Designing a minibinder against small ribosomal subunit protein bS6

The target is small ribosomal subunit protein bS6 from a Nitrospirota bacterium.

Target sequence: MNYYENVMIIDPNLDEKETVKAAERVKDVIGRAGGEILKSDNLGVKKLAYEVKKQKKGNYFLMIFKSPPSAILELERFYKVFDPVIKFLVIKLTKKQIAAALAALSKPDAKKEIKSNLTDVKPMAEAQPQEVKEDVQ

Starting binder sequence: GEMEVKRAIRRFQELVKNDASTREINEAFNAVSEASGVYNVRELSIMVLTIPDPDEFYDAAMEARAEQ

The predicted pose of the binder on its target:
């Protein structure tokens, strides 16, 4: 059993239902090949460093999973014929990367996302025009 | 250092553009990880796919490293 990250870039022109279906198909391939999904993140539409299939952006979907090495061949074969995914990377994690990934899993909240929002965090005195629903819940 | 990170990302970008094998891409990805000191695979994989300029990549990688 190895740990992997699957990064897939889904056609940005698909609607939400088709995007979810595409991700579910990939999860099914991994599961049938003996893998287990540990984490799955839809990161939304982001730019691409270079144009892929005439797209300058794509919907980024990330998964961390563990599986036998043979599952990677199945996943790659699937990606070759699965049009909704325009680009993918499958990365075998090293020990340091596994440690970082497992540490992140034990912190499932959005601490890092909260930190990435630090530049957007508005001190109450400055920019909270009540919209922030001071205590919605 | 900085030159090693930029060399690693240029190599990675070349391999991805040429549809290199999974093994080659993994080796290049891990060379970027080791040279930059970034082991958060989620952040690193986003950076390698979204940032075309090696100078911009280096700056983002050092920020990510500092957050570890």
């Amino acid at each position: 059993m190895n740990y992997y990250e699957n990064v897939m870039i889904i056609d940005p022109n698909l609607d939400e239902k088709e995007t979810v279906k595409a991700a579910e198909r990939v999860k099914d391939v991994i599961g049938r090949a003996g893998g287990e999904i540990l984490k799955s993140d839809n990161l939304g539409v982001k730019k691409l460093a270079y144009e892929v299939k005439k797209q300058k952006k794509g919907n980024y979907f990330l998964m961390i999973f563990k599986s036998p090495p043979s599952a990677i061949l199945e996943l790659e074969r699937f990606y070759k014929v699965f049009d909704p995914v325009i680009k993918f990377l499958v990365i075998k994690l090293t020990k340091k990367q596994i440690a970082a990934a497992l540490a992140a899993l034990s912190k499932p909240d959005a601490k890092k996302e909260i930190k990435s929002n630090l530049t957007d965090v508005k001190p109450m005195a400055e920019a909270q025009p009540q919209e922030v629903k001071e205590d919605v819940q | 250092g900085e030159m090693e990170v930029k060399r690693a990302i240029r190599r990675f970008q070349e391999l991805v553009k040429n549809d290199a094998s999974t093994r080659e891409i993994n080796e290049a990805f891990n060379a970027v990880s080791e040279a930059s000191g970034v082991y958060n695979v989620r952040e690193l994989s986003i950076m390698v796919l979204t940032i075309p300029d090696p100078d911009e990549f280096y700056d983002a990688a050092m920020e990510a490293r500092a957050e570890q």

All structures and binding effects described here come from computer prediction, not from experiment.

Round 1 mutates the starting binder, our first incumbent, with Asn26→Leu/Pro52→Ile, and is predicted to weaken binding greatly. Asn26, on helix 2, hydrogen-bonds to the target backbone at Val90 and Lys92. Leucine still rests against target Ile91 but cannot make these bonds, and may crowd a polar strand edge. Ile52, in a loop, meets target Ala49 as proline did.

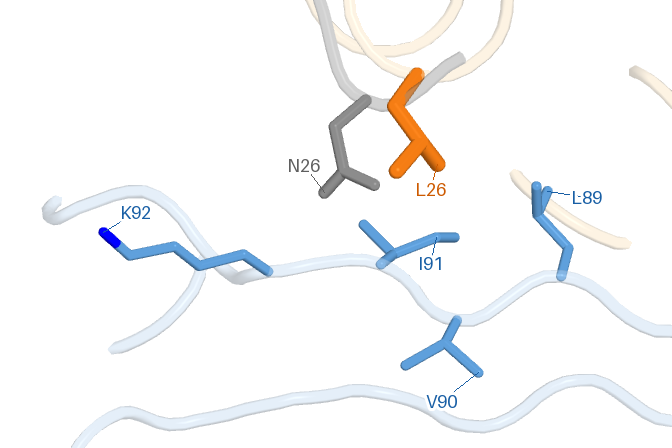
Asn26→Leu beside target Val90, Ile91 and Lys92, with the old side chain gray, the new one orange and target residues blue. The close-ups each come from a single predicted structure, whose polar contacts are dashed; the description keeps to bonds found in a majority of the models.

Round 2, Phe29→Arg/Pro52→Val, leaves predicted binding about the same, so the incumbent stays. On helix 2, Arg29 keeps the phenylalanine's contact with target Ile91 and adds a salt bridge to target Glu5. Val52 only grazes target Ala49, suggesting that close packing there is dispensable.

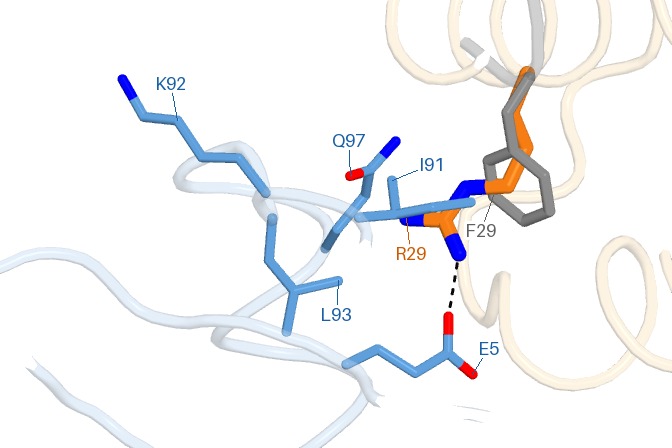
Phe29→Arg near target Glu5 and Ile91.

In round 3, Ile25→Val/Glu43→Asp is predicted to be tolerated, without gain, and is not kept. Either side chain at position 25 merely brushes target Leu89, and position 43, on helix 3, makes almost no contact. Shortening such peripheral residues probably changes little.

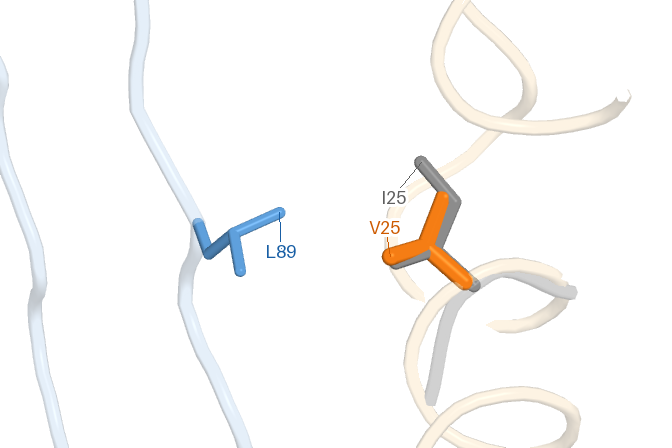
Ile25→Val next to target Leu89.

Round 4, Asn26→Leu/Ser45→Arg, is far less likely to bind, by the model. The incumbent's Ser45, on helix 3, hydrogen-bonds to target Glu5, but the mutant cannot be placed on the target with confidence. Arginine may be too large for this site despite its complementary charge, although Leu26 could also be responsible.

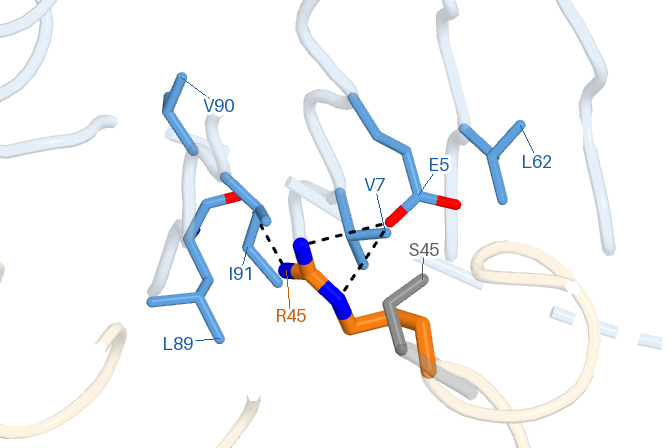
Ser45→Arg among target Glu5, Val7, Leu62 and Leu89.

With Lys17→Trp/Thr50→Leu in round 5, the modelled interaction gets much weaker. Trp17, on helix 1, lies against target Tyr50 as lysine did. At the end of helix 3, Leu50 keeps threonine's contact with target Tyr60 but trades target Lys47 for Lys46. Neighboring binder Leu49 loses its backbone hydrogen bond to Tyr60, so the extra bulk may disturb the local fit.

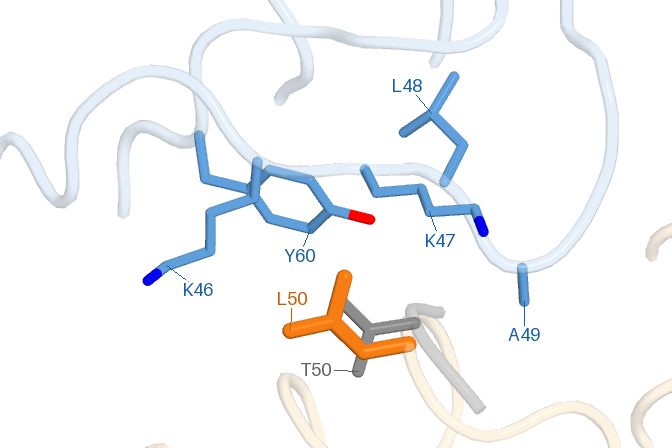
Thr50→Leu near target Lys46, Lys47 and Tyr60.

Round 6, Asn26→Ala/Tyr39→Leu, comes out level in the prediction and is set aside. Alanine gives up the bonds to the target backbone, but binder Asn30 now bonds to the backbone of target Lys92, perhaps compensating. In the loop, Leu39 retains tyrosine's contact with target Lys96, though not with Gln97. Asn26 thus appears replaceable by something small.

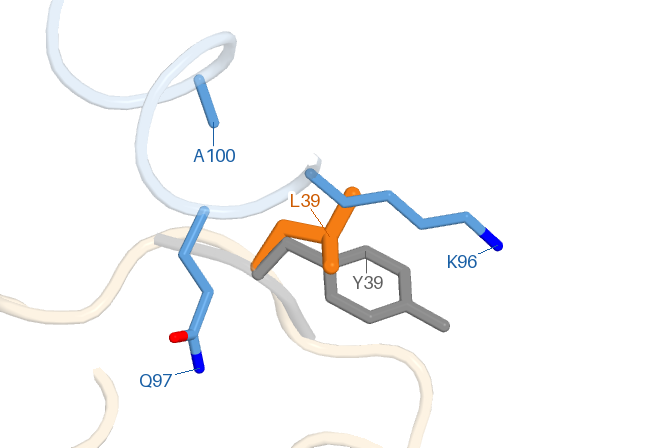
Tyr39→Leu beside target Lys96 and Gln97.

Round 7, Phe12→His/Val48→Phe, comes out far behind in the prediction. On helix 1, Phe12 leans on target Leu89, whereas the more polar histidine finds no lasting partner. Phe48 makes only marginal contact, as valine did, and binder Leu49 also parts from Leu89. Poorer coverage of this hydrophobic residue may explain the decline.

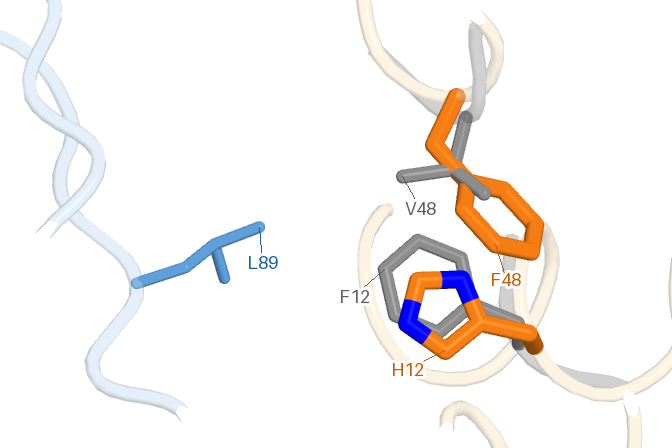
Val48→Phe and Phe12→His around target Leu89.

In round 8, Asn26→Pro/Leu49→Ala is predicted to be damaging. Pro26 touches target Leu89 and Val90 but forms no hydrogen bonds to them, and proline can distort a helix. Binder Ala49 preserves the backbone pairing with target Ala49, yet loses leucine's contact with target Leu89 and the backbone bond to target Tyr60. Either mutation could be costly.

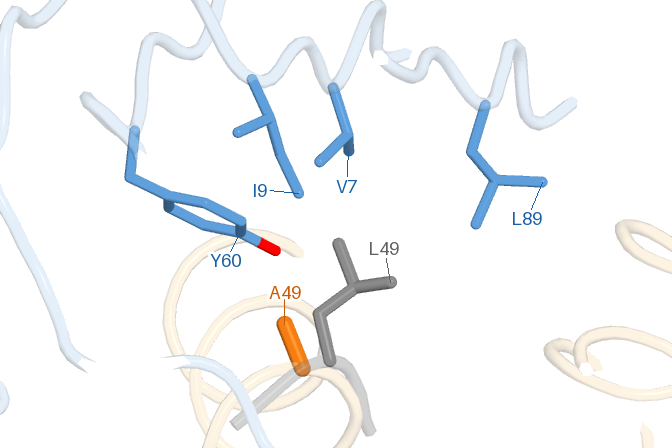
Leu49→Ala facing target Val7, Ile9, Tyr60 and Leu89.

Round 9, Ser33→His/Thr50→Leu, is predicted to weaken binding sharply. His33, on helix 2, maintains serine's hydrogen bond to target Gln97, although binder Asn30 and Tyr39 lose hold of that residue. Leu50 touches target Lys47 but leaves Tyr60. A second large drop involving Leu50 casts suspicion on it, though it has not been tested alone.

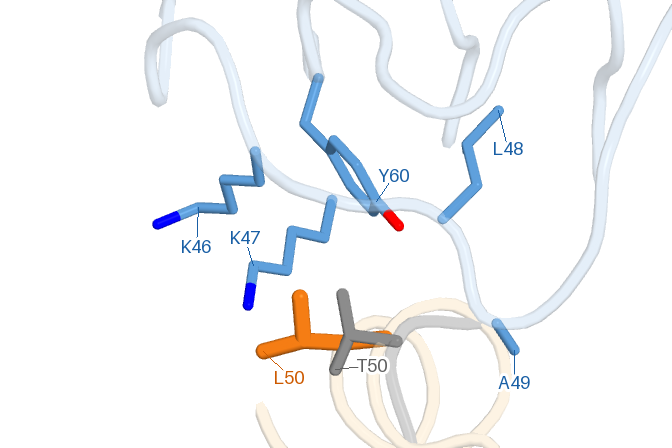
Thr50→Leu alongside target Lys47 and Tyr60.

Round 10, Ser45→Thr/Ala64→Val, comes out ahead in the prediction and becomes the incumbent. Threonine keeps serine's hydrogen bond to target Glu5, and its extra methyl group allows packing against target Glu5 and Val7. Binder Ile25 and Leu49 also gain contacts, with target Leu89 and Val7 respectively. Position 64, on helix 4, stays clear of the target, so Thr45 is the likelier contributor, although Val64 might affect the fold.

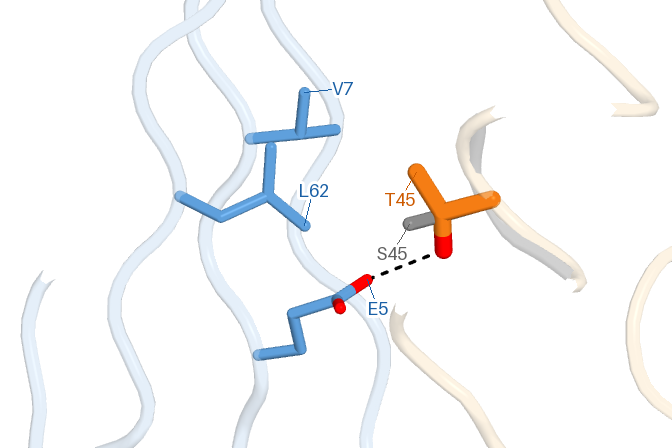
Ser45→Thr near target Glu5, Val7 and Leu62.

In round 11, Asn26→Asp/Val41→His is much less likely to bind, by the model. Aspartate lacks asparagine's side-chain hydrogen donor, and it keeps the bond to the target backbone at Lys92 but not at Val90. On helix 3, His41 hydrogen-bonds to target Glu5 and reaches target Ile64 and Ala101, abandoning valine's contacts with target Leu93 and Gln97. The new polar bond apparently cannot offset these losses.

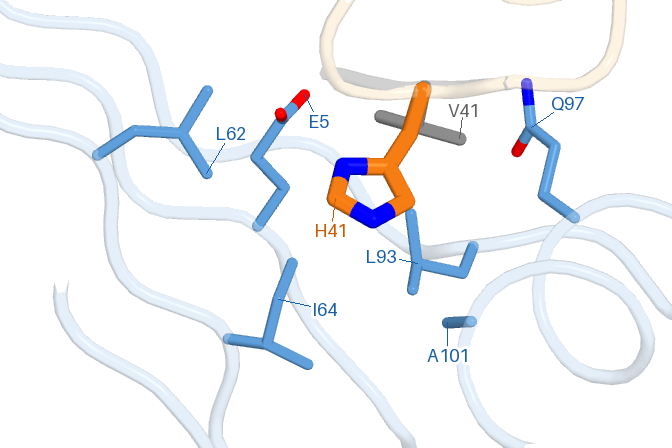
Val41→His among target Glu5, Ile64, Leu93, Gln97 and Ala101.

Round 12, Lys17→Phe/Asp19→Leu, makes the modelled interaction weaker. Phenylalanine scarcely reaches target Tyr50, against which lysine packed. In the adjoining loop, uncharged Leu19 cannot sustain aspartate's salt bridge to target Lys87, and the backbone bond from binder Val16 to that lysine disappears too. This patch seems to prefer polar partners.

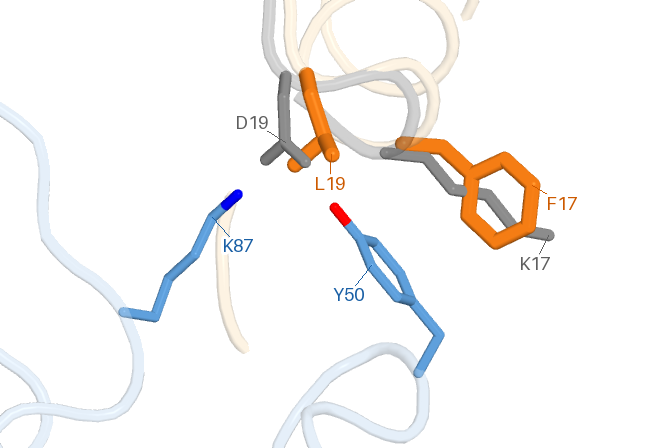
Asp19→Leu and Lys17→Phe by target Lys87 and Tyr50.

Round 13, Asn30→Leu/Leu49→Glu, is predicted to be severely damaging. Leu30 forfeits asparagine's hydrogen bond to target Gln97. Glu49 retains the backbone bonds but exchanges packing on target Val7 and Leu89 for a salt bridge with target Lys87. The binder shifts, and its Asp19 and Val16 lose their bonds to that lysine. A charge in this hydrophobic site plausibly disrupts more than it adds.

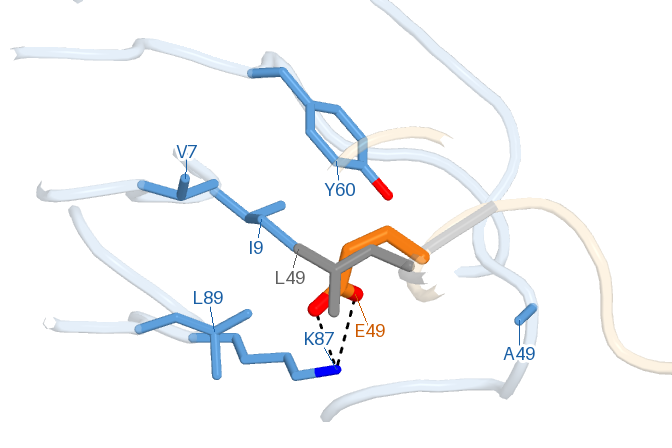
Leu49→Glu near target Val7, Tyr60, Lys87 and Leu89.

In round 14, Arg42→Asp/Thr50→Ser makes little difference to predicted binding, and the incumbent stands. On helix 3, Asp42 swaps arginine's salt bridge to target Asp41 for one to target Lys39, while sitting close to the like-charged target Glu5 and Asp41. Both versions contact target Leu62, and the mixed charges nearby may accommodate either sign. Ser50 rests on target Lys47 in place of Lys46 and Tyr60, consistent with a site that accepts small residues.

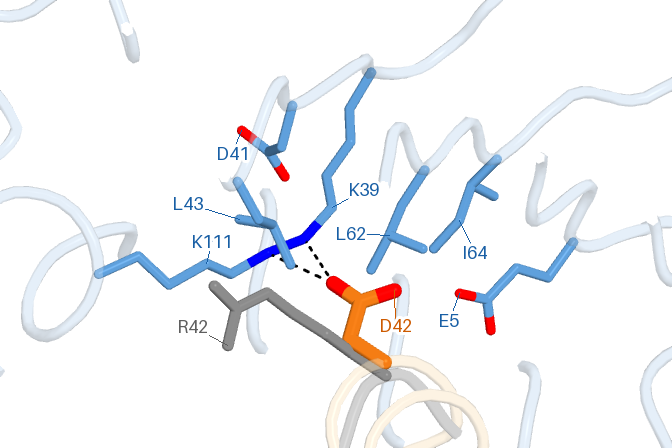
Arg42→Asp among target Glu5, Lys39, Asp41 and Leu62.

Round 15, Lys17→Arg/Asn30→Asp, is predicted to strengthen binding and replaces the incumbent. Arginine packs against target Tyr50 as lysine did, while Asp30 loses the bond to target Gln97 and gains no stable partner. Elsewhere, binder Val41 meets target Ile91, binder Thr45 meets target Leu89, and binder Arg42 gains a backbone hydrogen bond with target Glu5, although contacts with target Val7 lapse. The mutated residues' own contacts do not explain the improvement.

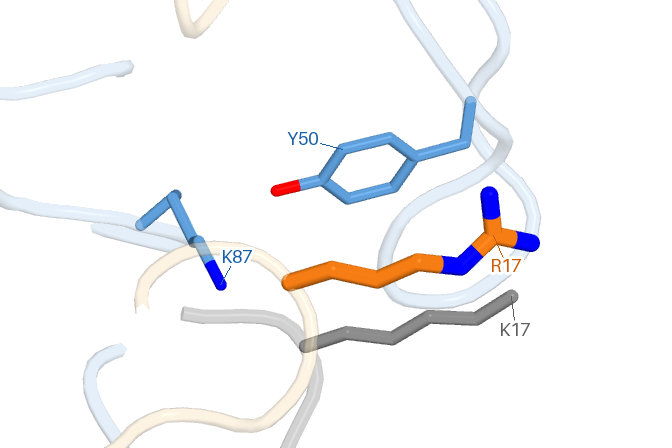
Lys17→Arg near target Tyr50 and Lys87.

Round 16, Arg42→Tyr/Thr45→Ser, comes out about even in the prediction and is not adopted. Tyr42 loses the salt bridge to target Asp41 but lies against target Leu43 as well as Leu62. Ser45 still bonds to target Glu5, without threonine's packing on target Leu89 and Ile91. The binder shifts and forms new backbone hydrogen bonds with target Lys87 and Glu76, which may balance the losses.

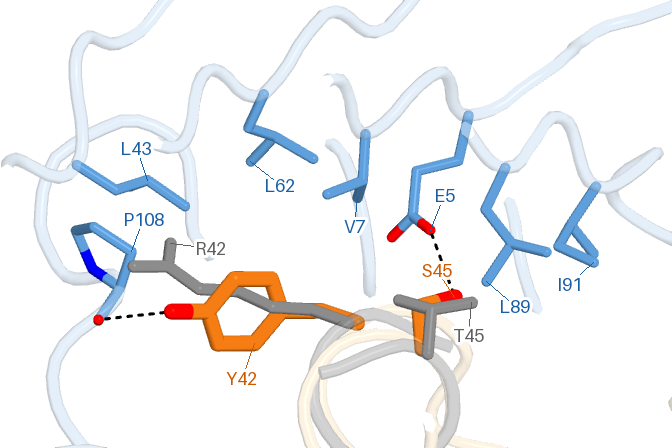
Arg42→Tyr and Thr45→Ser near target Glu5, Leu43, Leu62, Leu89 and Ile91.

The best design is the round 15 incumbent, carrying Lys17→Arg/Asn30→Asp/Ser45→Thr/Ala64→Val. Its interface is modelled with confidence, and it is far more likely to bind than the starting design, by the model.

Final binder sequence: GEMEVKRAIRRFQELVRNDASTREINEAFDAVSEASGVYNVRELTIMVLTIPDPDEFYDAAMEVRAEQ

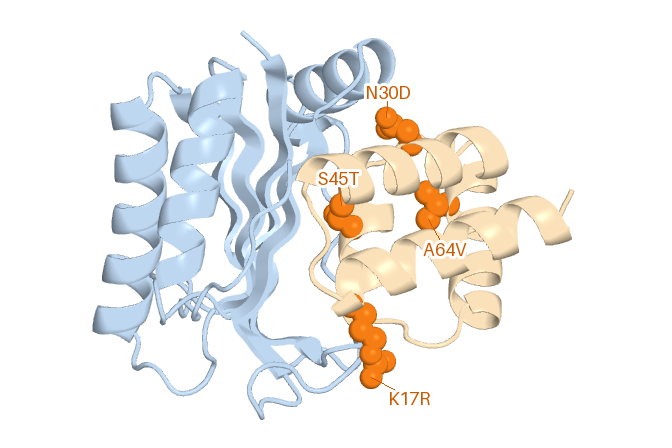
The final complex, with the target pale blue, the binder pale orange and side chains that differ from the start as orange spheres.

The predictions favor a binder that covers the target's hydrophobic strand residues, especially Leu89 and Ile91, and secures the edges with polar bonds. Helix 3 carries much of this interface. It does best with a compact hydrophobic residue at 41, a small hydroxyl-bearing one at 45 for target Glu5, leucine at 49 against target Tyr60 and Leu89, and threonine or serine at 50. Elsewhere on the binder, the favored choices are phenylalanine at 12, a long basic side chain at 17 against target Tyr50, aspartate at 19 for target Lys87, and asparagine at 26 along the target backbone, where alanine is tolerated. Positions 29 and 42 appear more permissive.

Because the mutations come in pairs, individual blame remains an inference. Even so, the predictions argue against leucine, proline or aspartate at binder position 26, bulk at 45 or 50, histidine at 41, a shortened or charged side chain at 49, and hydrophobic replacements at 17 and 19.